# A nanobody against bacterial thioredoxin, replacement by replacement

The surface this nanobody covers on bacterial thioredoxin takes in the active-site cysteine region, the loops beside it and one side of a neighboring helix. All structures and outcomes here are computed predictions, untested by experiment.

Target sequence: MAVEYTDANFKEKVLDSEKLTMVDFWAEWCGPCRAIGPVVEELSKEYNGSVNIGKVNVDQNPQLSINYGITSIPAIIFVKGGKVVDKLVGAQPKSNFVKKIEALK

Starting nanobody: ELQLVESGGGLVQAGGSLTVSCAASGFTISTYIMHWSRQAPGKERELVATIFRKGGIAYADTVKGRFTISRDNAKNTLYLQMNSLKPEDTAMYYCARFDGRTGENEYWGQGTQVTVSG

The predicted pose of the binder on its target:
């Protein structure tokens, strides 16, 4: 199940982790975000234990949105070693997420 | 037709204050997340301040305590009040609508130049 990341827990759960983390920035009013939600959930199950996969609700977490320059959603960032190492913007097929994860993990 | 028109830029002395504004047409700003960004010469665009649909506000660390984002829903206008201005605040300032469509760039205006001297 995809982890809920917040302004409060992001450092501990993402920045301090040695694993690759995929972060999905979304909002309830965002139609395209709903299209990729099931894909993110599938990936979180498939990569459980090897890649951290979670979501940030931008309406609830304004500081994370500004910290990572999130100006449109859906937006996916990939974090490793405390740094953003790649980004995907917009709804994407699952294979594109898998391709990024496999290249970066 | 969607339009964002920034105004209020100009030349200001270091330590001074300036308010820039952004008039929106073609959509209602209170139904979107709105933000201000800036781009200094030779630099990448930097997100400066964001105001969320329910009124949540966030600032970049470089401007916290000095800048205030606000909106007037009746005038459909976004504002950025800039106090204690520094030469490094010199940039073209853009307002933008946060876009929830897949992969599309946010919609933003032509910008207003703010120049801080001294």
């Amino acid at each position: 199940m995809a982890v809920e990341y917040t302004d409060a827990n992001f450092k501990e759960k993402v920045l301090d982790s040695e694993k690759l983390t995929m972060v999905d920035f979304w909002a309830e009013w965002c139609g395209p975000c709903r299209a990729i939600g099931p894909v993110v959930e599938e990936l979180s199950k498939e990569y459980n234990g090897s890649v951290n996969i979670g979501k940030v609700n931008v309406d609830q977490n304004p500081q994370l949105s500004i910290n990572y320059g999130i100006t449109s959603i859906p937006a996916i960032i990939f974090v490793k070693g405390g740094k953003v190492v790649d980004k995907l913007v917009g709804a994407q097929p699952k294979s594109n997420f898998v391709k990024k994860i496999e290249a970066l993990k | 037709e969607l339009q964002l028109v920034e105004s209020g830029g100009g030349l200001v002395q270091a330590g001074g204050s300036l308010t820039v504004s952004c008039a929106a047409s073609g959509f209602t700003i209170s139904t979107y997340i709105m933000h201000w960004s800036r781009q200094a010469p030779g630099k990448e665009r930097e997100l400066v301040a964001t105001i969320f649909r329910k009124g949540g506000i966030a600032y970049a660390d470089t401007v916290k305590g000095r800048f205030t984002i606000s909106r007037d829903n009746a005038k459909n206008t976004l504002y950025l009040q800039m106090n204690s201005l520094k030469p490094e605040d010199t940039a073209m300032y853009y307002c933008a609508r946060f876009d929830g469509r897949t992969g599309e760039n946010e919609y933003w205006g032509q910008g207003t130049q703010v120049t801080v001297s001294g």

Residues are numbered sequentially along each chain, without an antibody numbering scheme. The target site comprises W29 to P32, much of V58 to P74, and G90 and A91. Every replacement is made in the binder, whose variable loops are called CDR1, CDR2 and CDR3. The starting design has no reliably predicted pose and is the initial lead.

## F98L

F98L, in CDR3, ranks about level with the starting design. Leucine is modelled against target W29, T71 and I73, but this defined placement brings no advantage, so the lead keeps F98.

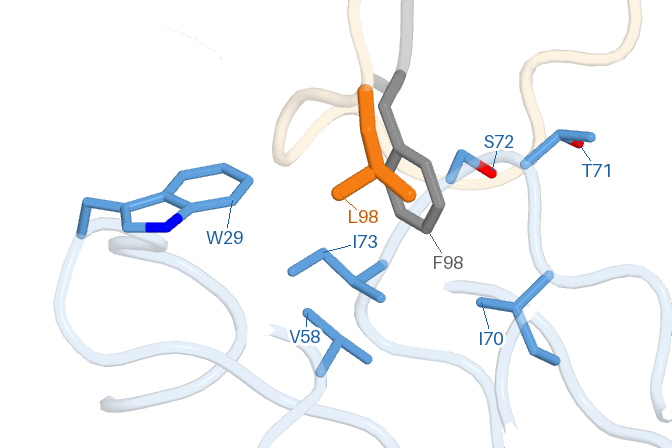
F98L near target W29, T71 and I73, with the old side chain gray, the new one orange and target residues blue. The close-ups each come from a single predicted structure, whose polar contacts are dashed; only those that persist from model to model count as bonds in the text.

## R53S/G100A

Pairing R53S in CDR2 with G100A in CDR3 gives a mutant that ranks lower. Neither it nor the current lead docks convincingly, so contacts cannot explain the loss. Both replacements are dropped.

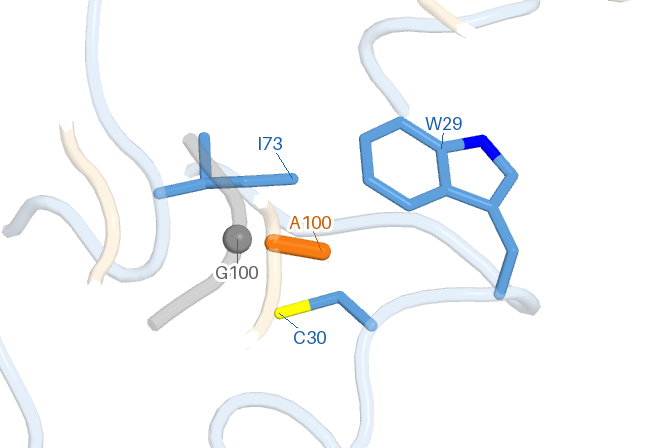
G100A beside target W29, C30 and I73.

## T102D

T102D, in CDR3, outperforms the current lead in silico and is carried forward. The binder now has a defined pose, with D102 against target P32. That proline lies at the start of a helix, where a negative charge is often favorable, which may account for the gain.

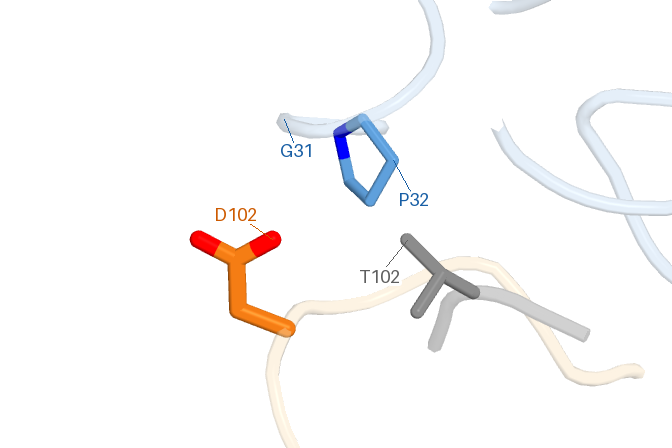
T102D by target G31 and P32, with the old binder laid onto the new pose.

## D102E

D102E leaves the ranking essentially unchanged. Glutamate keeps the charge but only grazes target P32, suggesting that acidity matters more than snug packing here. D102 stays.

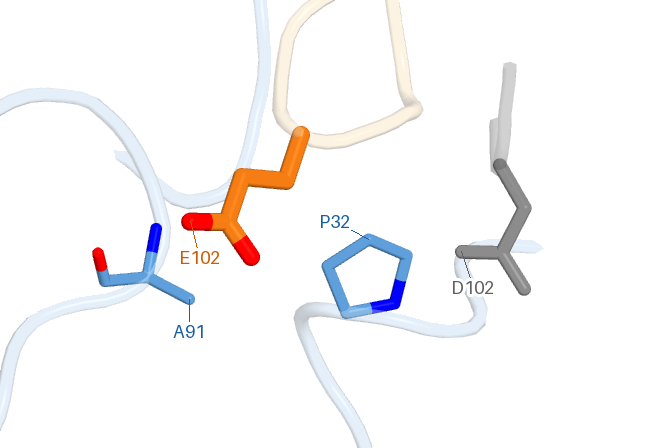
D102E near target P32 and A91, with the old binder superimposed on the new pose.

## I57T

The predicted effect of I57T, in CDR2, is neutral. Isoleucine has no consistent target partner and threonine merely brushes target P62, while binder F52 loses its contact with target D59. The current lead keeps I57.

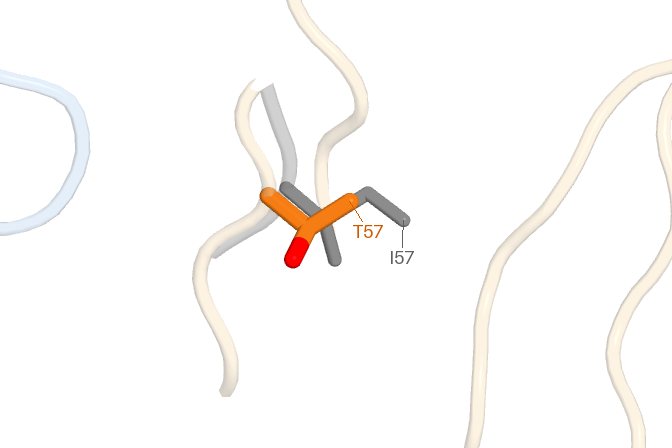
I57T, with no target residue close enough to draw.

## G100P/D102Y

The CDR3 mutant G100P/D102Y is a far poorer predicted binder and is discarded. In the current lead, G100 skims target W29 to P32 and I73, and D102 rests on P32; the mutant has no dependable pose. Proline restricts the backbone and tyrosine trades charge for bulk, so either could be responsible.

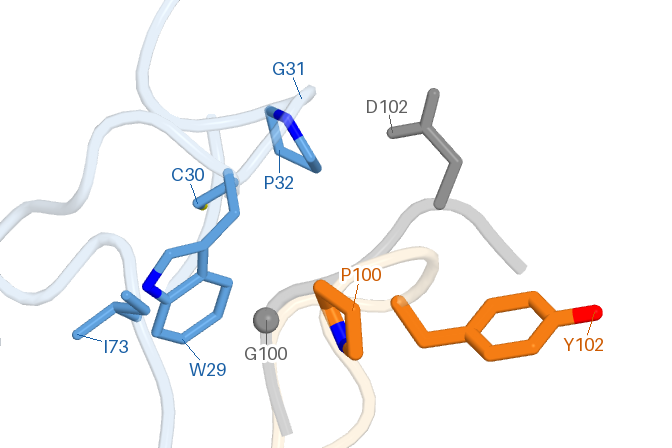
G100P/D102Y beside target W29, C30, G31, P32 and I73.

## A58T

A58T, in CDR2, brings a large predicted loss. Alanine nestles against target P62, Q63 and I66, whereas the mutant cannot be placed reliably. The helix face probably leaves too little room for a branched side chain, and A58 remains.

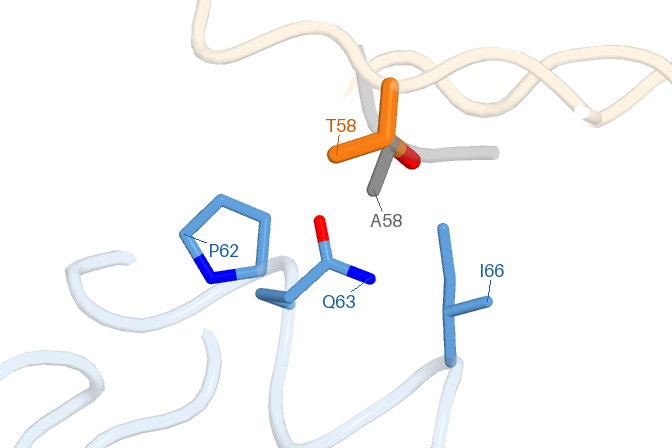
A58T facing target P62, Q63 and I66.

## F98S

With F98S, the design ranks far lower. The phenylalanine ring lies against target W29 and I70 to I73, and with serine the pose becomes uncertain. A small polar group presumably cannot cover this largely hydrophobic patch, so the lead is unchanged.

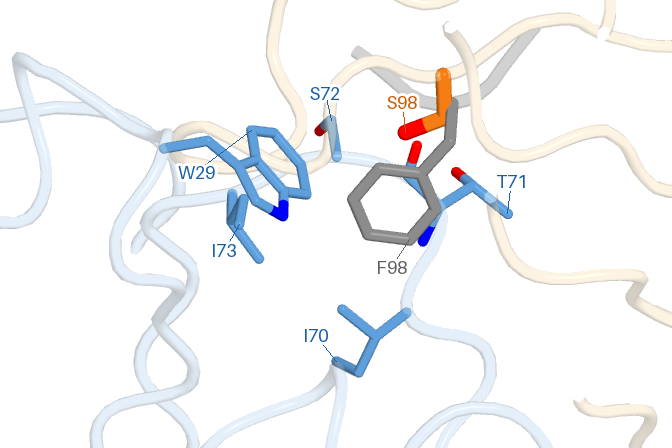
F98S near target W29 and I70 to I73, with the mutant laid onto the earlier design's pose.

## F52I

F52I, in CDR2, yields a large predicted gain and joins the lead. Phenylalanine contacts target D59 and P62; isoleucine keeps only P62. Meanwhile binder I33 reaches target V58 and binder T50 meets target P62 and I66, although binder D102 loses its packing against target P32. Removing the ring may let the neighboring residues settle closer.

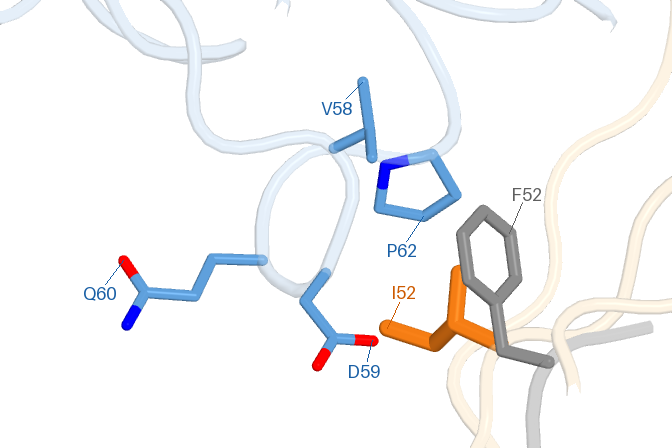
F52I beside target V58, D59, Q60 and P62.

## T50I/F98L

Combining T50I in CDR2 with F98L in CDR3 makes a better predicted binder, and both are kept. Position 50 still meets target P62 and I66, now with a fully nonpolar side chain that plausibly suits them. L98 retains target T71 and I73, adds W29, and gives up V58, I70 and S72.

Elsewhere, binder I33 gains target D59 and binder D99 hydrogen-bonds to target S72. Binder R53 stops packing against target W29, and binder E106 loses its hydrogen bond to target T71. Neither replacement can take sole credit, since the neutral result for F98L alone comes from a different background.

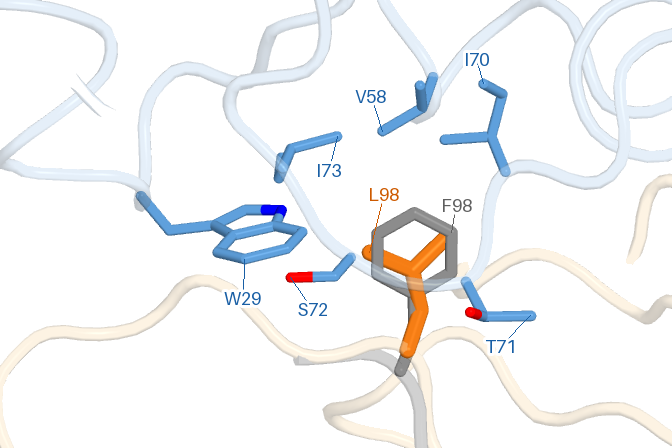
F98L among target W29, V58 and I70 to I73.

## R101S

R101S, in CDR3, ranks higher and becomes the current lead. Arginine leans on target W29, while serine only lightly meets P32 and I73. Binder I33 now contacts target W29, and binder D102 gains a backbone-to-backbone hydrogen bond with target I73 and packing against P74. The shorter side chain seems to let the loop lie closer along the target's backbone.

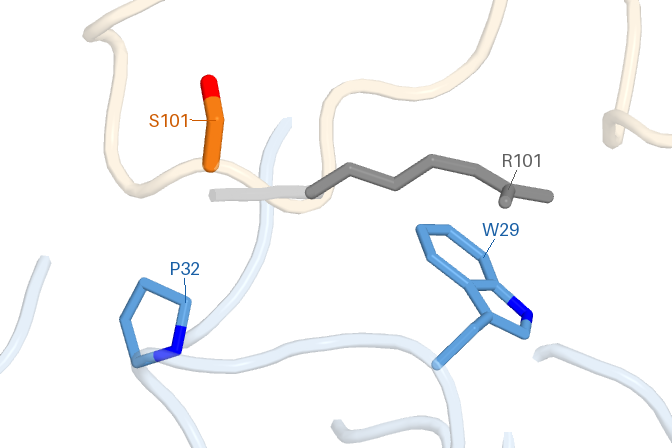
R101S near target W29 and P32.

## I33K

I33K, in CDR1, underperforms heavily in silico and is not kept. Isoleucine sits against target W29, V58 and D59; with lysine, no trustworthy pose emerges. Burying a charge beside W29 and V58 probably costs more than any attraction to D59 repays.

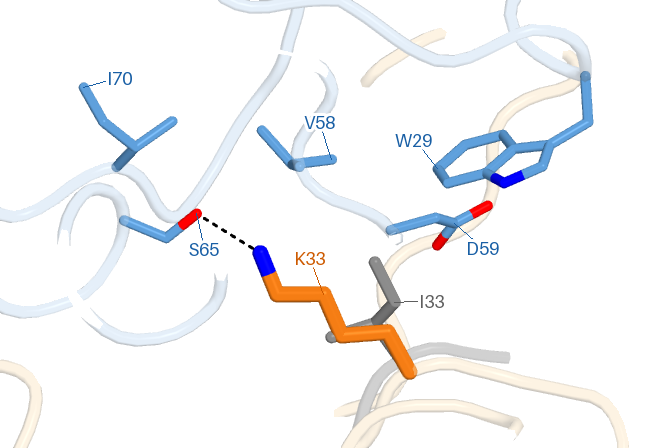
I33K with target W29, V58, D59, S65 and I70.

## Y59L

Y59L, in CDR2, makes little predicted difference. Y59 hydrogen-bonds to target Q63 through its backbone, whereas leucine makes glancing contact with Q63 and I66, and binder I52 picks up target D59. The ring appears dispensable, though the lead retains it.

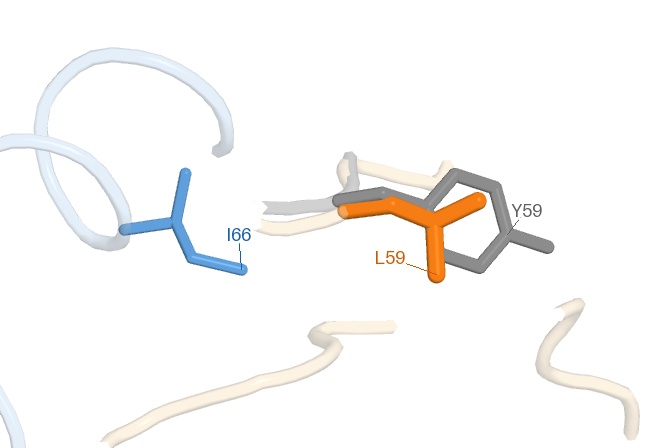
Y59L next to target I66.

## A58W

The predicted effect of A58W is strongly negative. Alanine's fit against target P62 and Q63 gives way to an unresolved pose. As with threonine, crowding is the likely cause, and A58 stays.

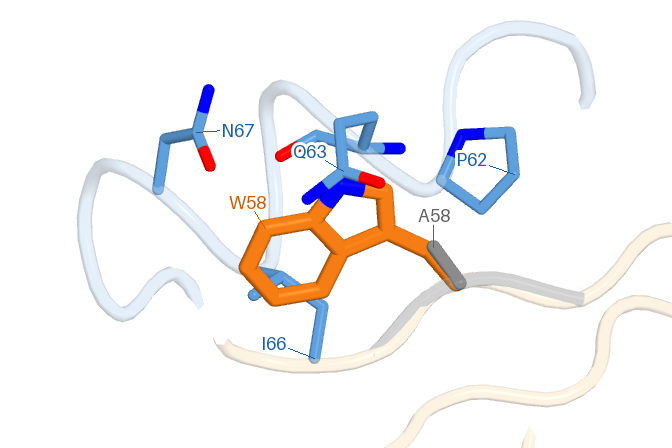
A58W by target P62, Q63, I66 and N67, with the mutant superimposed on the earlier design's pose.

## I52H/G100Y

I52H/G100Y, spanning CDR2 and CDR3, ranks far below the current lead and is set aside. I52 contacts target Q60 and P62; histidine meets D59 and P62 and hydrogen-bonds to the backbone of V58 and D59. Y100 presses on target W29, C30 and P32, which glycine only skims.

Binder S101 gains a backbone hydrogen bond with target I73, but binder I33 loses target W29 and binder D99 loses its hydrogen bonds to target T71 and S72. The new contacts may displace more valuable ones, though the share of each replacement is unclear.

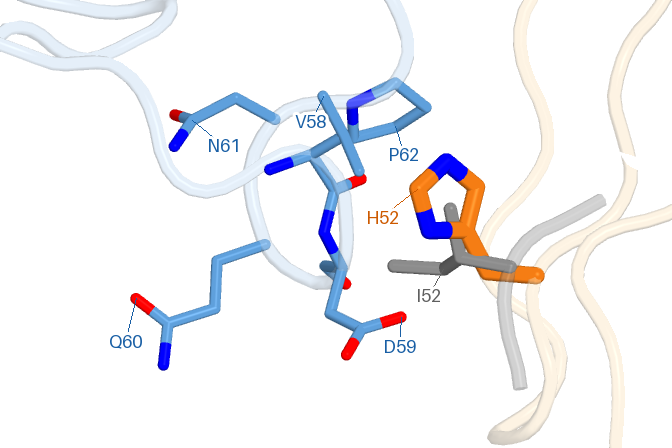
I52H alongside target V58 to P62.

## A58Y

A58Y produces a much poorer predicted binder, leaving the lead as it is. Tyrosine keeps target P62 but loses Q63, and over in CDR3, D102 loses its backbone bond to target I73 and its contact with P74. Bulk here may shift the whole binder.

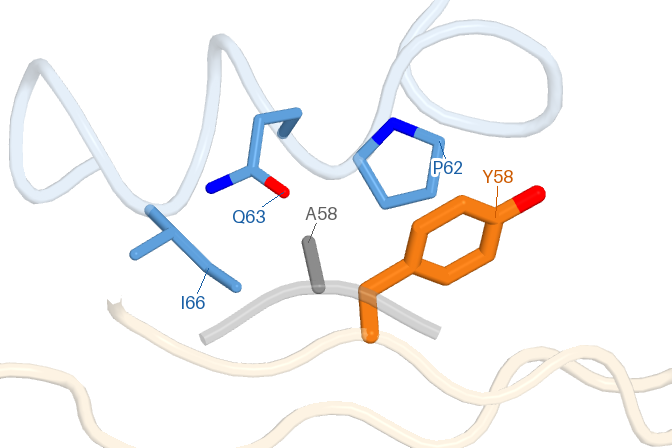
A58Y facing target P62, Q63 and I66.

## I52Y

For I52Y, the predicted loss is large. Tyrosine contacts target V58, D59 and P62 and hydrogen-bonds to the V58 backbone, but gives up Q60, while binder I33 loses target W29. Together with the phenylalanine and histidine results, this suggests that rings fit poorly here. I52 is retained.

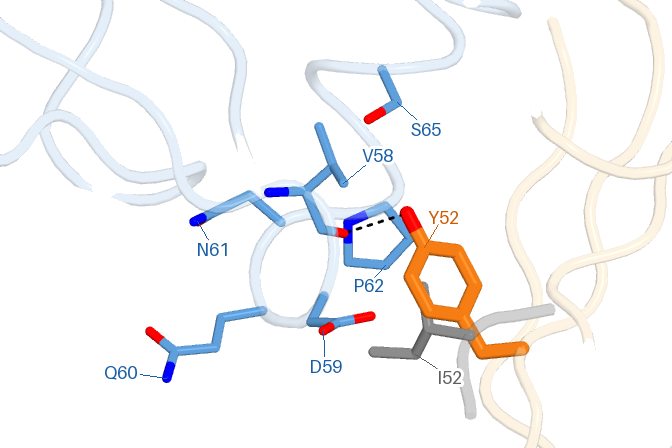
I52Y with target V58 to P62 and S65.

## G100A

On its own, G100A underperforms in silico. Alanine rests against target W29 and C30, and the shifts seen with I52H/G100Y recur: binder S101 bonds to the backbone of target I73, binder I33 loses target W29, and binder D99 loses its bonds to target T71 and S72. Even a methyl group seems enough to displace the loop, so glycine stays.

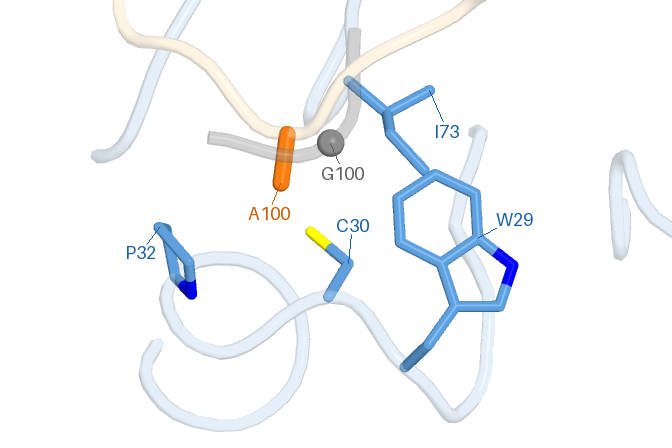
G100A beside target W29, C30, P32 and I73.

## I57M

I57M ranks about the same as the current lead and is not adopted. Both side chains only brush target P62, consistent with a position on the rim of the interface.

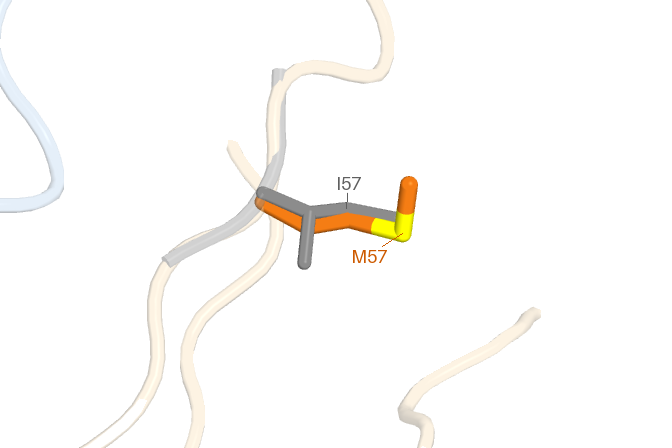
I57M, with no target residue near enough to show.

## What this thioredoxin surface wants

The best design overall carries T50I/F52I/F98L/R101S/T102D. It ranks far higher than the start and has a confidently predicted interface.

Final nanobody: ELQLVESGGGLVQAGGSLTVSCAASGFTISTYIMHWSRQAPGKERELVAIIIRKGGIAYADTVKGRFTISRDNAKNTLYLQMNSLKPEDTAMYYCARLDGSDGENEYWGQGTQVTVSG

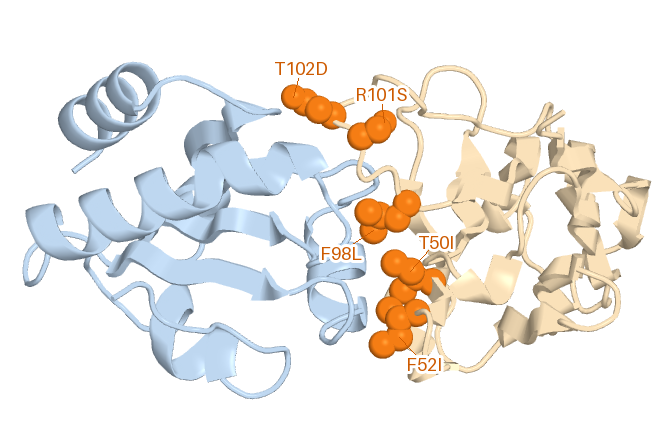
The whole final complex, with the target pale blue, the binder pale orange and side chains that differ from the start as orange spheres.

The predictions favor an aliphatic center. Binder I33 covers target W29, V58 and D59, and binder L98 covers target V58, T71 and I73. Binder I50, I52 and the small A58 gather around target P62. Binder H35 and framework residues L47 and W108 also meet target T71, while binder R53 forms a salt bridge with target D59 and the backbone of binder Y59 bonds to target Q63.

They also favor a CDR3 that pairs with the target's backbone, through binder D99 at target T71 and I73 and binder D102 at target I73, with D102 also bonding to the backbone of target A91. This appears to work best with glycine at 100, a small residue at 101 and an acidic one at 102.

Binder positions 57 and 59 tolerate the replacements tried. The predictions disfavor lysine at 33, serine at 98, a ring at 52, and added bulk at 58 or 100, even where the larger side chain makes new contacts of its own.